# Designing an antibody Fv against replication protein A 14 kDa subunit

The target is replication protein A 14 kDa subunit: MVDMMDLPRSRINAGMLAQFIDKPVCFVGRLEKIHPTGKMFILSDGEGKNGTIELMEPLDEEISGIVEVVGRVTAKATILCTSYVQFKEDSHPFDLGLYNEAVKIIHDFPQFYPLGIVQHD

Starting heavy and light chains, each numbered sequentially: VH: EVQLVESGGGLVQPGRSLRLSCAASGFTFRTAIMNWVRQAPGKGLEWVSGIDPYGGSTSYADSVQGRFTISRDNGKNSLYLQMNSLRAEDTALYFCAKDRLYKGGGYAMAVWGQGTMVTVSS VL: QSELTQPRSVSGSPGQSVTISCTGSSSNMGDENLVHWYQQHPGKAPKLLISGNNYRPSGVPDRFSGSKSGNTASLTISGLQAEDEADYYCQSFDDDKDVYVFGTGTDVTVL

Computed backbone of the complex, before any changes:
């Protein structure tokens, strides 16, 4: 047992949200929609499926592009965000499709990848 | 300086089509939330359509749903409104507007063009 | 078509205060909704005056203030000046219909 005590976050995609209700997660996606209050936005994952992100405090910066969200899945299968990071736009864009394949492998083979030991920035 | 310039308005018969353009400059267009707002002569403001950054979600007022299509060309810094099946009640000055996030206050339409006039008449 | 309700016109003398109301429903003017205010002089494009119920963007005089309580927002112009003569619109977002909604507009006259 590799014990990185209390590593509570699983990396997931939108298709996994219903399985992770009340659990801490990490979700990476492309910004699709911003609610005008700045309290909610929608990310699409590497399969083009949407996850809804709810914020405890309204946005205080404009967001775009690829966003990584850490939070807890709500009973409505949305993510209540505790923090987020915007990926920088540069000449080496983030491969969301490849990231999504890694997420699926981690969850399909838990005997080799317990608790999301694979890191990805 | 941030600038929005609308064009493509004119006189057109009912049932015909017209395409409006909005040329944007002075900001990173592809990351901006953009809207079309119209104002009939002597009347108030009516929101028509909006589009999220890059070409994400689009949205429409009930009065234009199914007839109008908002789009953007991020390579040309341009916003478009394709208006099909035009009716007399579509006669209005059409504004292009850019949203800005205000801390604690959400997104509001911070920058407006001067508008392009569309007249739908027999 | 949803609209926010404003008085058709208000008037005041220079130096007085006027208040413009903007009333909606729980889906567009409830506790979680934000209201913005725009000023429009004749023949000109609208200009953002107040965002997020009560925030003044840079360049807007402090005689303009906004508030919101219940399903009603208010714009107050204190110390009314001649250049304040214009049309004023409130605007919000309707969560049920997923659309922006403007108010009916208020013509402010300086006597």
């Amino acid at each position: 047992m590799v014990d990185m005590m209390d590593l509570p976050r699983s990396r997931i995609n939108a298709g996994m949200l219903a399985q992770f209700i009340d659990k801490p997660v990490c979700f990476v996606g492309r910004l699709e929609k911003i609610h005008p209050t700045g309290k909610m936005f929608i990310l699409s994952d590497g399969e083009g499926k949407n996850g809804t992100i709810e914020l405890m405090e309204p946005l205080d910066e404009e967001i775009s592009g690829i966003v990584e969200v850490v939070g807890r899945v709500t009973a409505k299968a949305t993510i209540l965000c505790t923090s987020y990071v915007q990926f920088k736009e540069d000449s080496h864009p983030f491969d969301l499709g490849l990231y999504n394949e890694a997420v699926k492998i981690i969850h399909d083979f838990p005997q080799f990848y317990p608790l999301g030991i694979v890191q990805h920035d | 300086e941030v600038q929005l310039v609308e064009s493509g308005g004119g006189l057109v018969q009912p049932g015909r089509s017209l395409r409006l353009s909005c040329a944007a400059s002075g900001f990173t267009f592809r990351t901006a939330i953009m809207n079309w707002v119209r104002q009939a002569p002597g009347k108030g403001l009516e929101w028509v359509s909006g589009i999220d950054p890059y070409g994400g979600s689009t949205s429409y007022a009930d009065s234009v749903q199914g007839r109008f299509t908002i789009s953007r060309d991020n390579g040309k810094n341009s916003l478009y409104l394709q208006m099909n099946s035009l009716r007399a009640e579509d006669t209005a000055l059409y504004f292009c507007a850019k949203d800005r996030l205000y801390k604690g206050g959400g997104y509001a339409m911070a920058v407006w063009g001067q508008g392009t006039m569309v007249t739908v008449s027999s | 078509q949803s609209e926010l309700t404003q008085p058709r016109s208000v008037s005041g003398s220079p130096g007085q205060s006027v208040t413009i109301s903007c009333t909606g429903s729980s889906s567009n003017m409830g506790d979680e909704n934000l209201v913005h205010w725009y000023q429009q002089h004749p023949g000109k494009a609208p200009k953002l005056l107040i965002s997020g119920n009560n925030y003044r963007p840079s360049g807007v005089p402090d005689r303009f203030s906004g508030s919101k309580s219940g399903n009603t927002a208010s714009l107050t112009i204190s110390g009314l000046q001649a250049e304040d003569e214009a049309d004023y619109y409130c605007q919000s977002f309707d969560d049920d219909k997923d659309v922006y909604v403007f108010g009916t507009g208020t013509d402010v006259t300086v006597l």

All structures here are computed, and their effects on binding are predictions that no experiment has tested.

## Heavy CDR-H3 and CDR-H1

Problem 1. Heavy Lys103 grazes target Asp60. If we introduce K103R, what happens to binding?

Solution. Predicted binding decreases sharply. The candidate has no reliable pose, so contacts cannot explain why such a conservative change costs so much.

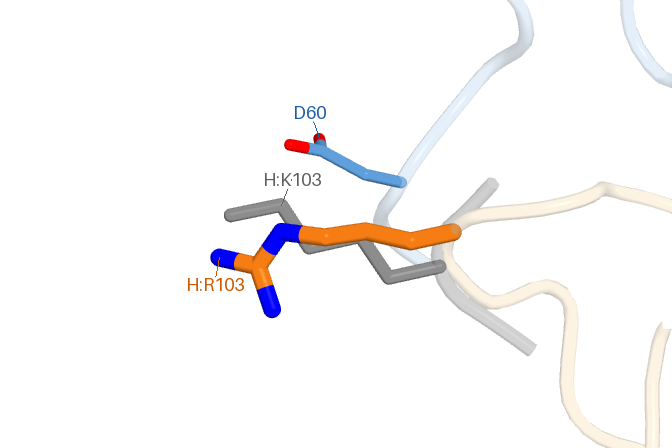
Heavy K103R near target Asp60, with the old side chain gray, the new one orange and the target blue. Throughout, dashed lines are the polar contacts of just the one model drawn; the text counts only contacts that most of the models share.

Problem 2. Heavy Thr31 rests against target Ser64. Assess whether T31K damages binding.

Solution. It does; modelled binding suffers badly. No dependable pose emerges to show why, and the starting design remains the template for further changes.

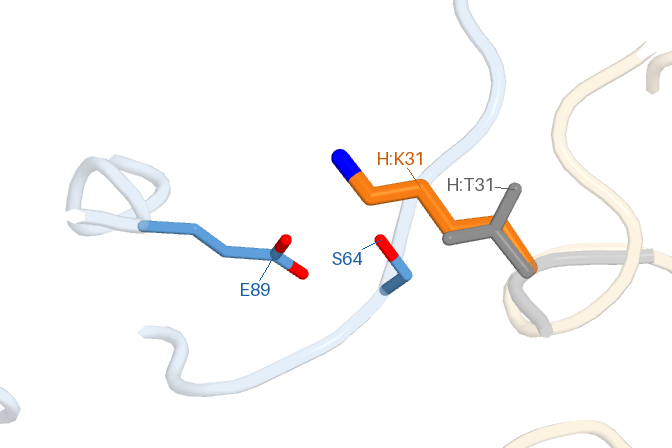
Heavy T31K laid onto the earlier pose, with target Ser64 and Glu89.

## Along target residues 30 to 40

Problem 3. Light Asp98 forms a salt bridge with target Lys33. Would D98W make binding worse or better?

Solution. Better, by prediction, and this candidate becomes the template. Light Trp98 lies against target Lys33, His35 and Met40, and burying its broad ring probably outweighs the lost charge pair. Heavy Pro53 also gains target Ser64, while heavy Asp52 loses its hydrogen bond to the backbone of target Ile34.

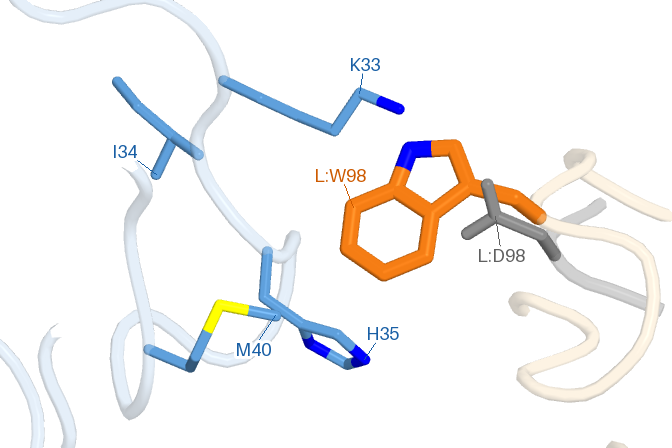
Light D98W with target Lys33, Ile34, His35 and Met40.

Problem 4. Heavy Asp52 sits against target Glu32 and Lys33. Does D52Y strengthen binding?

Solution. Yes, it strengthens computed binding and joins the template. Heavy Tyr52 keeps both contacts, reaches target Ile34 and restores the hydrogen bond to its backbone. Heavy Ile33 loses target Ile34, but heavy Ser57 gains hydrogen bonds to target Glu32, and heavy Lys103 settles against target Asp60. A neutral ring plausibly covers this strand better than a short acid beside a glutamate.

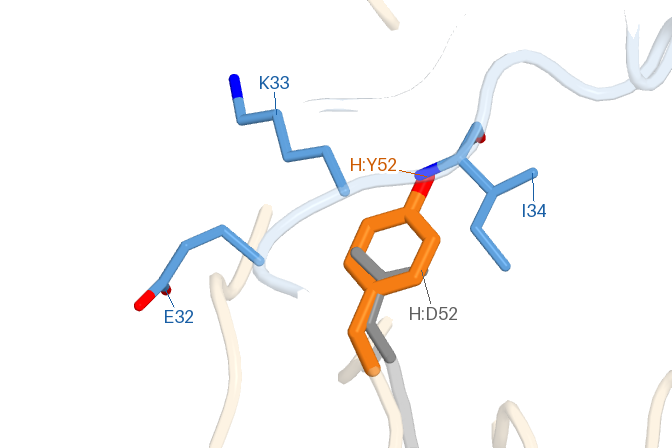
Heavy D52Y with target Glu32, Lys33 and Ile34.

Problem 5. Heavy Tyr52 now spans target Glu32 to Ile34. What happens to binding with Y52K?

Solution. Predicted binding falls steeply. Heavy Lys52 only brushes target Glu32, and the pose moves: heavy Thr31 and Pro53 leave target Ser64, while heavy Ile33 and Pro53 meet target Glu62. A flexible cation apparently cannot replace the ring's packing and hydrogen bond.

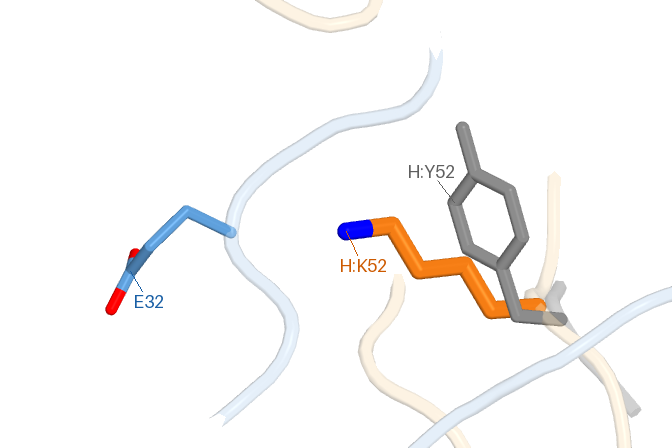
Heavy Y52K near target Glu32, with the old binder laid onto the new pose.

Problem 6. Heavy Gly106 lightly touches target Pro36 and Thr37. Assess whether G106R harms binding.

Solution. It does; binding is expected to suffer greatly. Heavy Arg106 finds no lasting partner, heavy Leu101 loses its backbone hydrogen bond to target Glu62, and heavy Lys103 leaves target Asp60. The loop may need glycine's small size or flexibility.

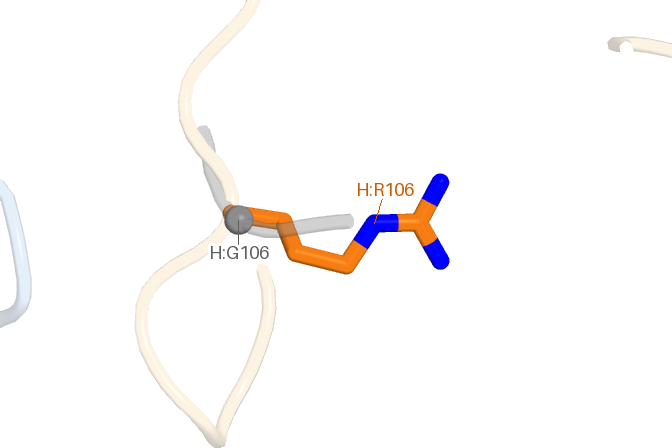
Heavy G106R, with the old binder laid onto the new pose and no target residue close enough to draw.

Problem 7. Heavy Ser57 hydrogen-bonds to the backbone and side chain of target Glu32 and leans on target Lys33. Would S57R make binding worse or better?

Solution. Worse, as modelled. Heavy Arg57 merely skims target Glu32, and the binder shifts, taking heavy Tyr52 off target Glu32 and Lys33. Close hydrogen bonding by a small residue seems more valuable here than an opposite charge.

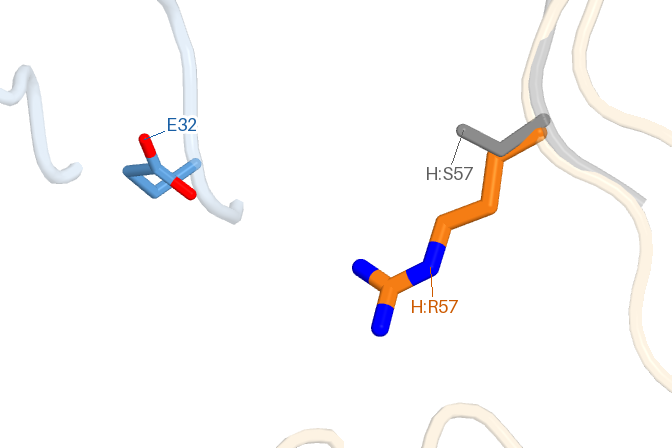
Heavy S57R near target Glu32, with the old binder laid onto the new pose.

Problem 8. Heavy Thr31 contacts target Ser64, and heavy Gly56 grazes target Leu31 and Glu32. Do T31K and G56R together strengthen binding?

Solution. Yes, predicted binding strengthens, and both enter the template. Heavy Lys31 keeps the contact with target Ser64. Heavy Arg56 lies along target Arg30 and Glu32, forming a salt bridge with the latter. That may offset the nearby like charge and the loss of heavy Ser57's backbone-to-backbone bond with target Glu32. Neither change can take sole credit: T31K fares badly alone, but on an earlier template.

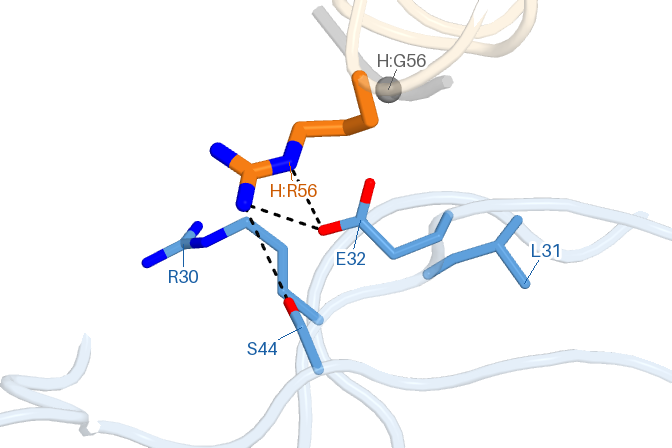
Heavy G56R with target Arg30, Leu31, Glu32 and Ser44.

## Heavy CDR-H3 and light CDR-L1

Problem 9. Heavy Tyr107 covers target Ile34 and Pro36, sharing a backbone hydrogen bond with the proline. If we introduce Y107R, what happens to binding?

Solution. Computed binding decreases. Heavy Arg107 keeps the proline contacts and forms a salt bridge with target Glu62, but gives up target Ile34. Heavy Tyr52 loses its hydrogen bond, and heavy Leu101 loses packing on target Leu59 and Glu62. The added charge pairing probably cannot repay these losses.

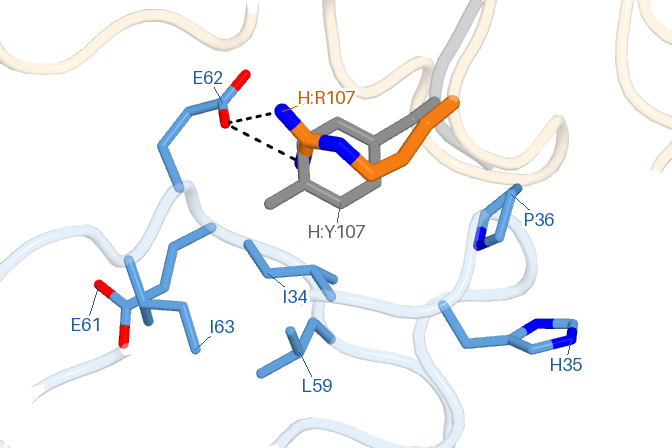
Heavy Y107R with target residues including Ile34, Pro36 and Glu62.

Problem 10. Heavy Leu101 nestles against target Leu59 through Glu62, its backbone hydrogen-bonding to Glu62. Assess whether L101M damages binding.

Solution. It does; predicted binding suffers. Heavy Met101 retains everything except target Leu59, suggesting that leucine's branched shape fits better. A new salt bridge from heavy Lys31 to target Glu89 does not appear to compensate.

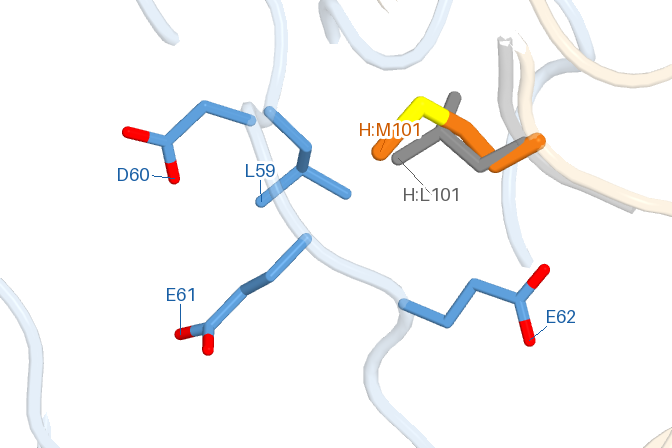
Heavy L101M with target Leu59, Asp60, Glu61 and Glu62.

Problem 11. Heavy Tyr102 has no persistent target contact. Would Y102L make binding worse or better?

Solution. Neither, by prediction, so the template stands. Heavy Leu102 also stays clear of the target, which likely explains the tolerance, although heavy Lys103 loses target Asp60.

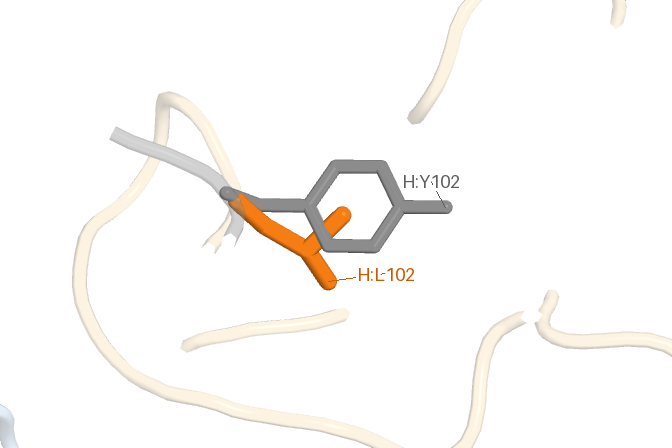
Heavy Y102L, with no target residue close enough to draw.

Problem 12. Light Leu34 rests on target Thr37. Does L34T strengthen binding?

Solution. No, modelled binding stays about the same, and the change is not kept. Light Thr34 holds the same contact, and heavy Tyr107 gains target Glu62. A smaller, polar side chain seems sufficient.

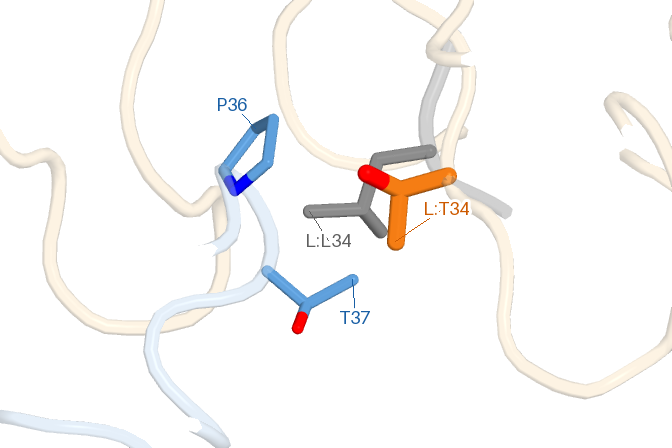
Light L34T with target Pro36 and Thr37.

Problem 13. Heavy Leu101 still lies along target Leu59 through Glu62. What happens to binding with L101D?

Solution. Predicted binding drops sharply, and no trustworthy pose emerges. Aspartate probably sacrifices nonpolar packing while being repelled by target Asp60, Glu61 and Glu62.

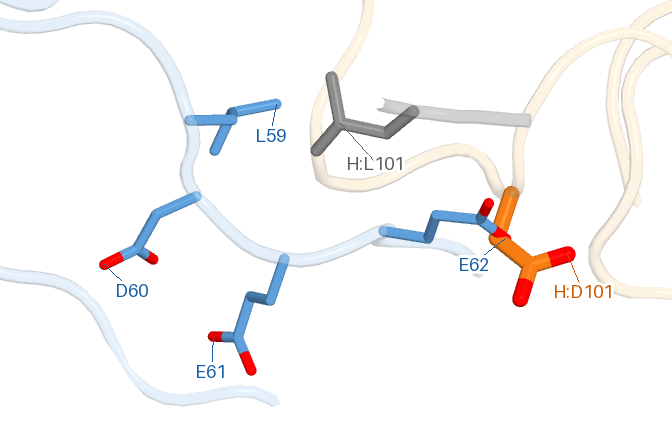
Heavy L101D laid onto the earlier pose, with target Leu59 through Glu62.

Problem 14. Light Leu34 contacts target Thr37. Assess whether L34F damages binding.

Solution. It doesn't; computed binding is stable, and the template keeps leucine. Light Phe34 also meets target Thr37, so this contact appears undemanding about size.

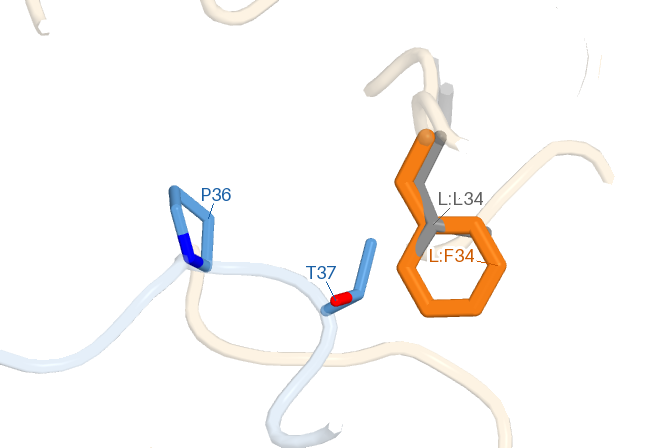
Light L34F with target Pro36 and Thr37.

## The tip of heavy CDR-H2

Problem 15. Heavy Pro53 presses against target Leu31 and Ser64. Would P53I make binding worse or better?

Solution. Much worse, by prediction. Heavy Ile53 keeps only target Ser64, which heavy Lys31 loses. Target Glu89 loses both its salt bridge with heavy Arg30 and its hydrogen bond with heavy Tyr54. Proline's rigid ring may hold the neighboring contacts in place.

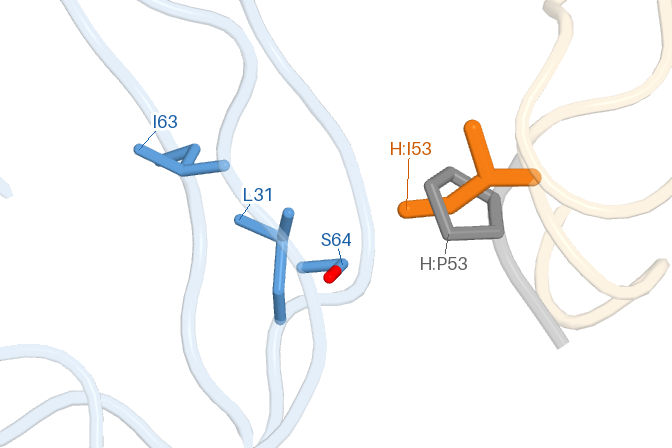
Heavy P53I with target Leu31, Ile63 and Ser64.

Problem 16. Heavy Tyr54 covers target Ser64 and Gly65 and hydrogen-bonds to target Glu89. Heavy Arg56 touches target Arg30 and pairs with target Glu32. Do Y54N and R56H together strengthen binding?

Solution. No, modelled binding gets weaker. Heavy Asn54 instead hydrogen-bonds to target Glu32 and the backbone of target Leu31, while heavy His56 has no stable partner. Contacts rearrange elsewhere, with heavy Leu101 releasing target Glu62. Losing the ring and losing the salt bridge could both matter, but their effects cannot be separated.

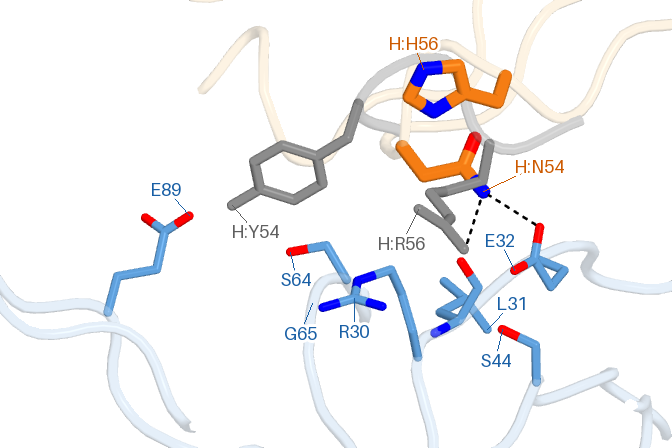
Heavy Y54N and R56H with target residues including Leu31, Glu32, Ser64 and Glu89.

## The whole interface

The best design carries light D98W and heavy T31K, D52Y and G56R. It is predicted to bind far better than the start, with a confidently modelled interface.

Final sequences: VH: EVQLVESGGGLVQPGRSLRLSCAASGFTFRKAIMNWVRQAPGKGLEWVSGIYPYGRSTSYADSVQGRFTISRDNGKNSLYLQMNSLRAEDTALYFCAKDRLYKGGGYAMAVWGQGTMVTVSS VL: QSELTQPRSVSGSPGQSVTISCTGSSSNMGDENLVHWYQQHPGKAPKLLISGNNYRPSGVPDRFSGSKSGNTASLTISGLQAEDEADYYCQSFDDDKWVYVFGTGTDVTVL

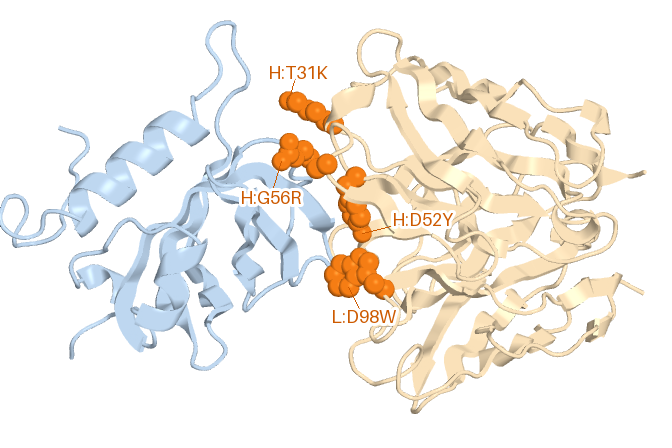
The final complex, with the target pale blue, the binder pale orange and side chains that differ from the start as orange spheres.

The predictions favor aromatic packing along target Glu32 to Pro36, supplied by heavy Tyr52, heavy Tyr107 and light Trp98. Light Phe93, Asp95 and Tyr100 add contacts there but are never varied. Beside target Glu32, the favored residues are a small hydrogen-bonding serine at heavy 57 and a salt-bridging arginine at heavy 56, the latter tested with heavy Lys31. The target loop from Leu59 to Gly65 appears best served by branched, nonpolar heavy Leu101, rigid heavy Pro53 and, less certainly, aromatic heavy Tyr54. Heavy 102 and light 34 tolerate the substitutions tried.

The predictions disfavor an acid at heavy 101, lysine at heavy 52, and arginine at heavy 57, 103, 106 or 107. Although this site is rich in acidic residues, added positive charge is expected to help only where the existing packing survives.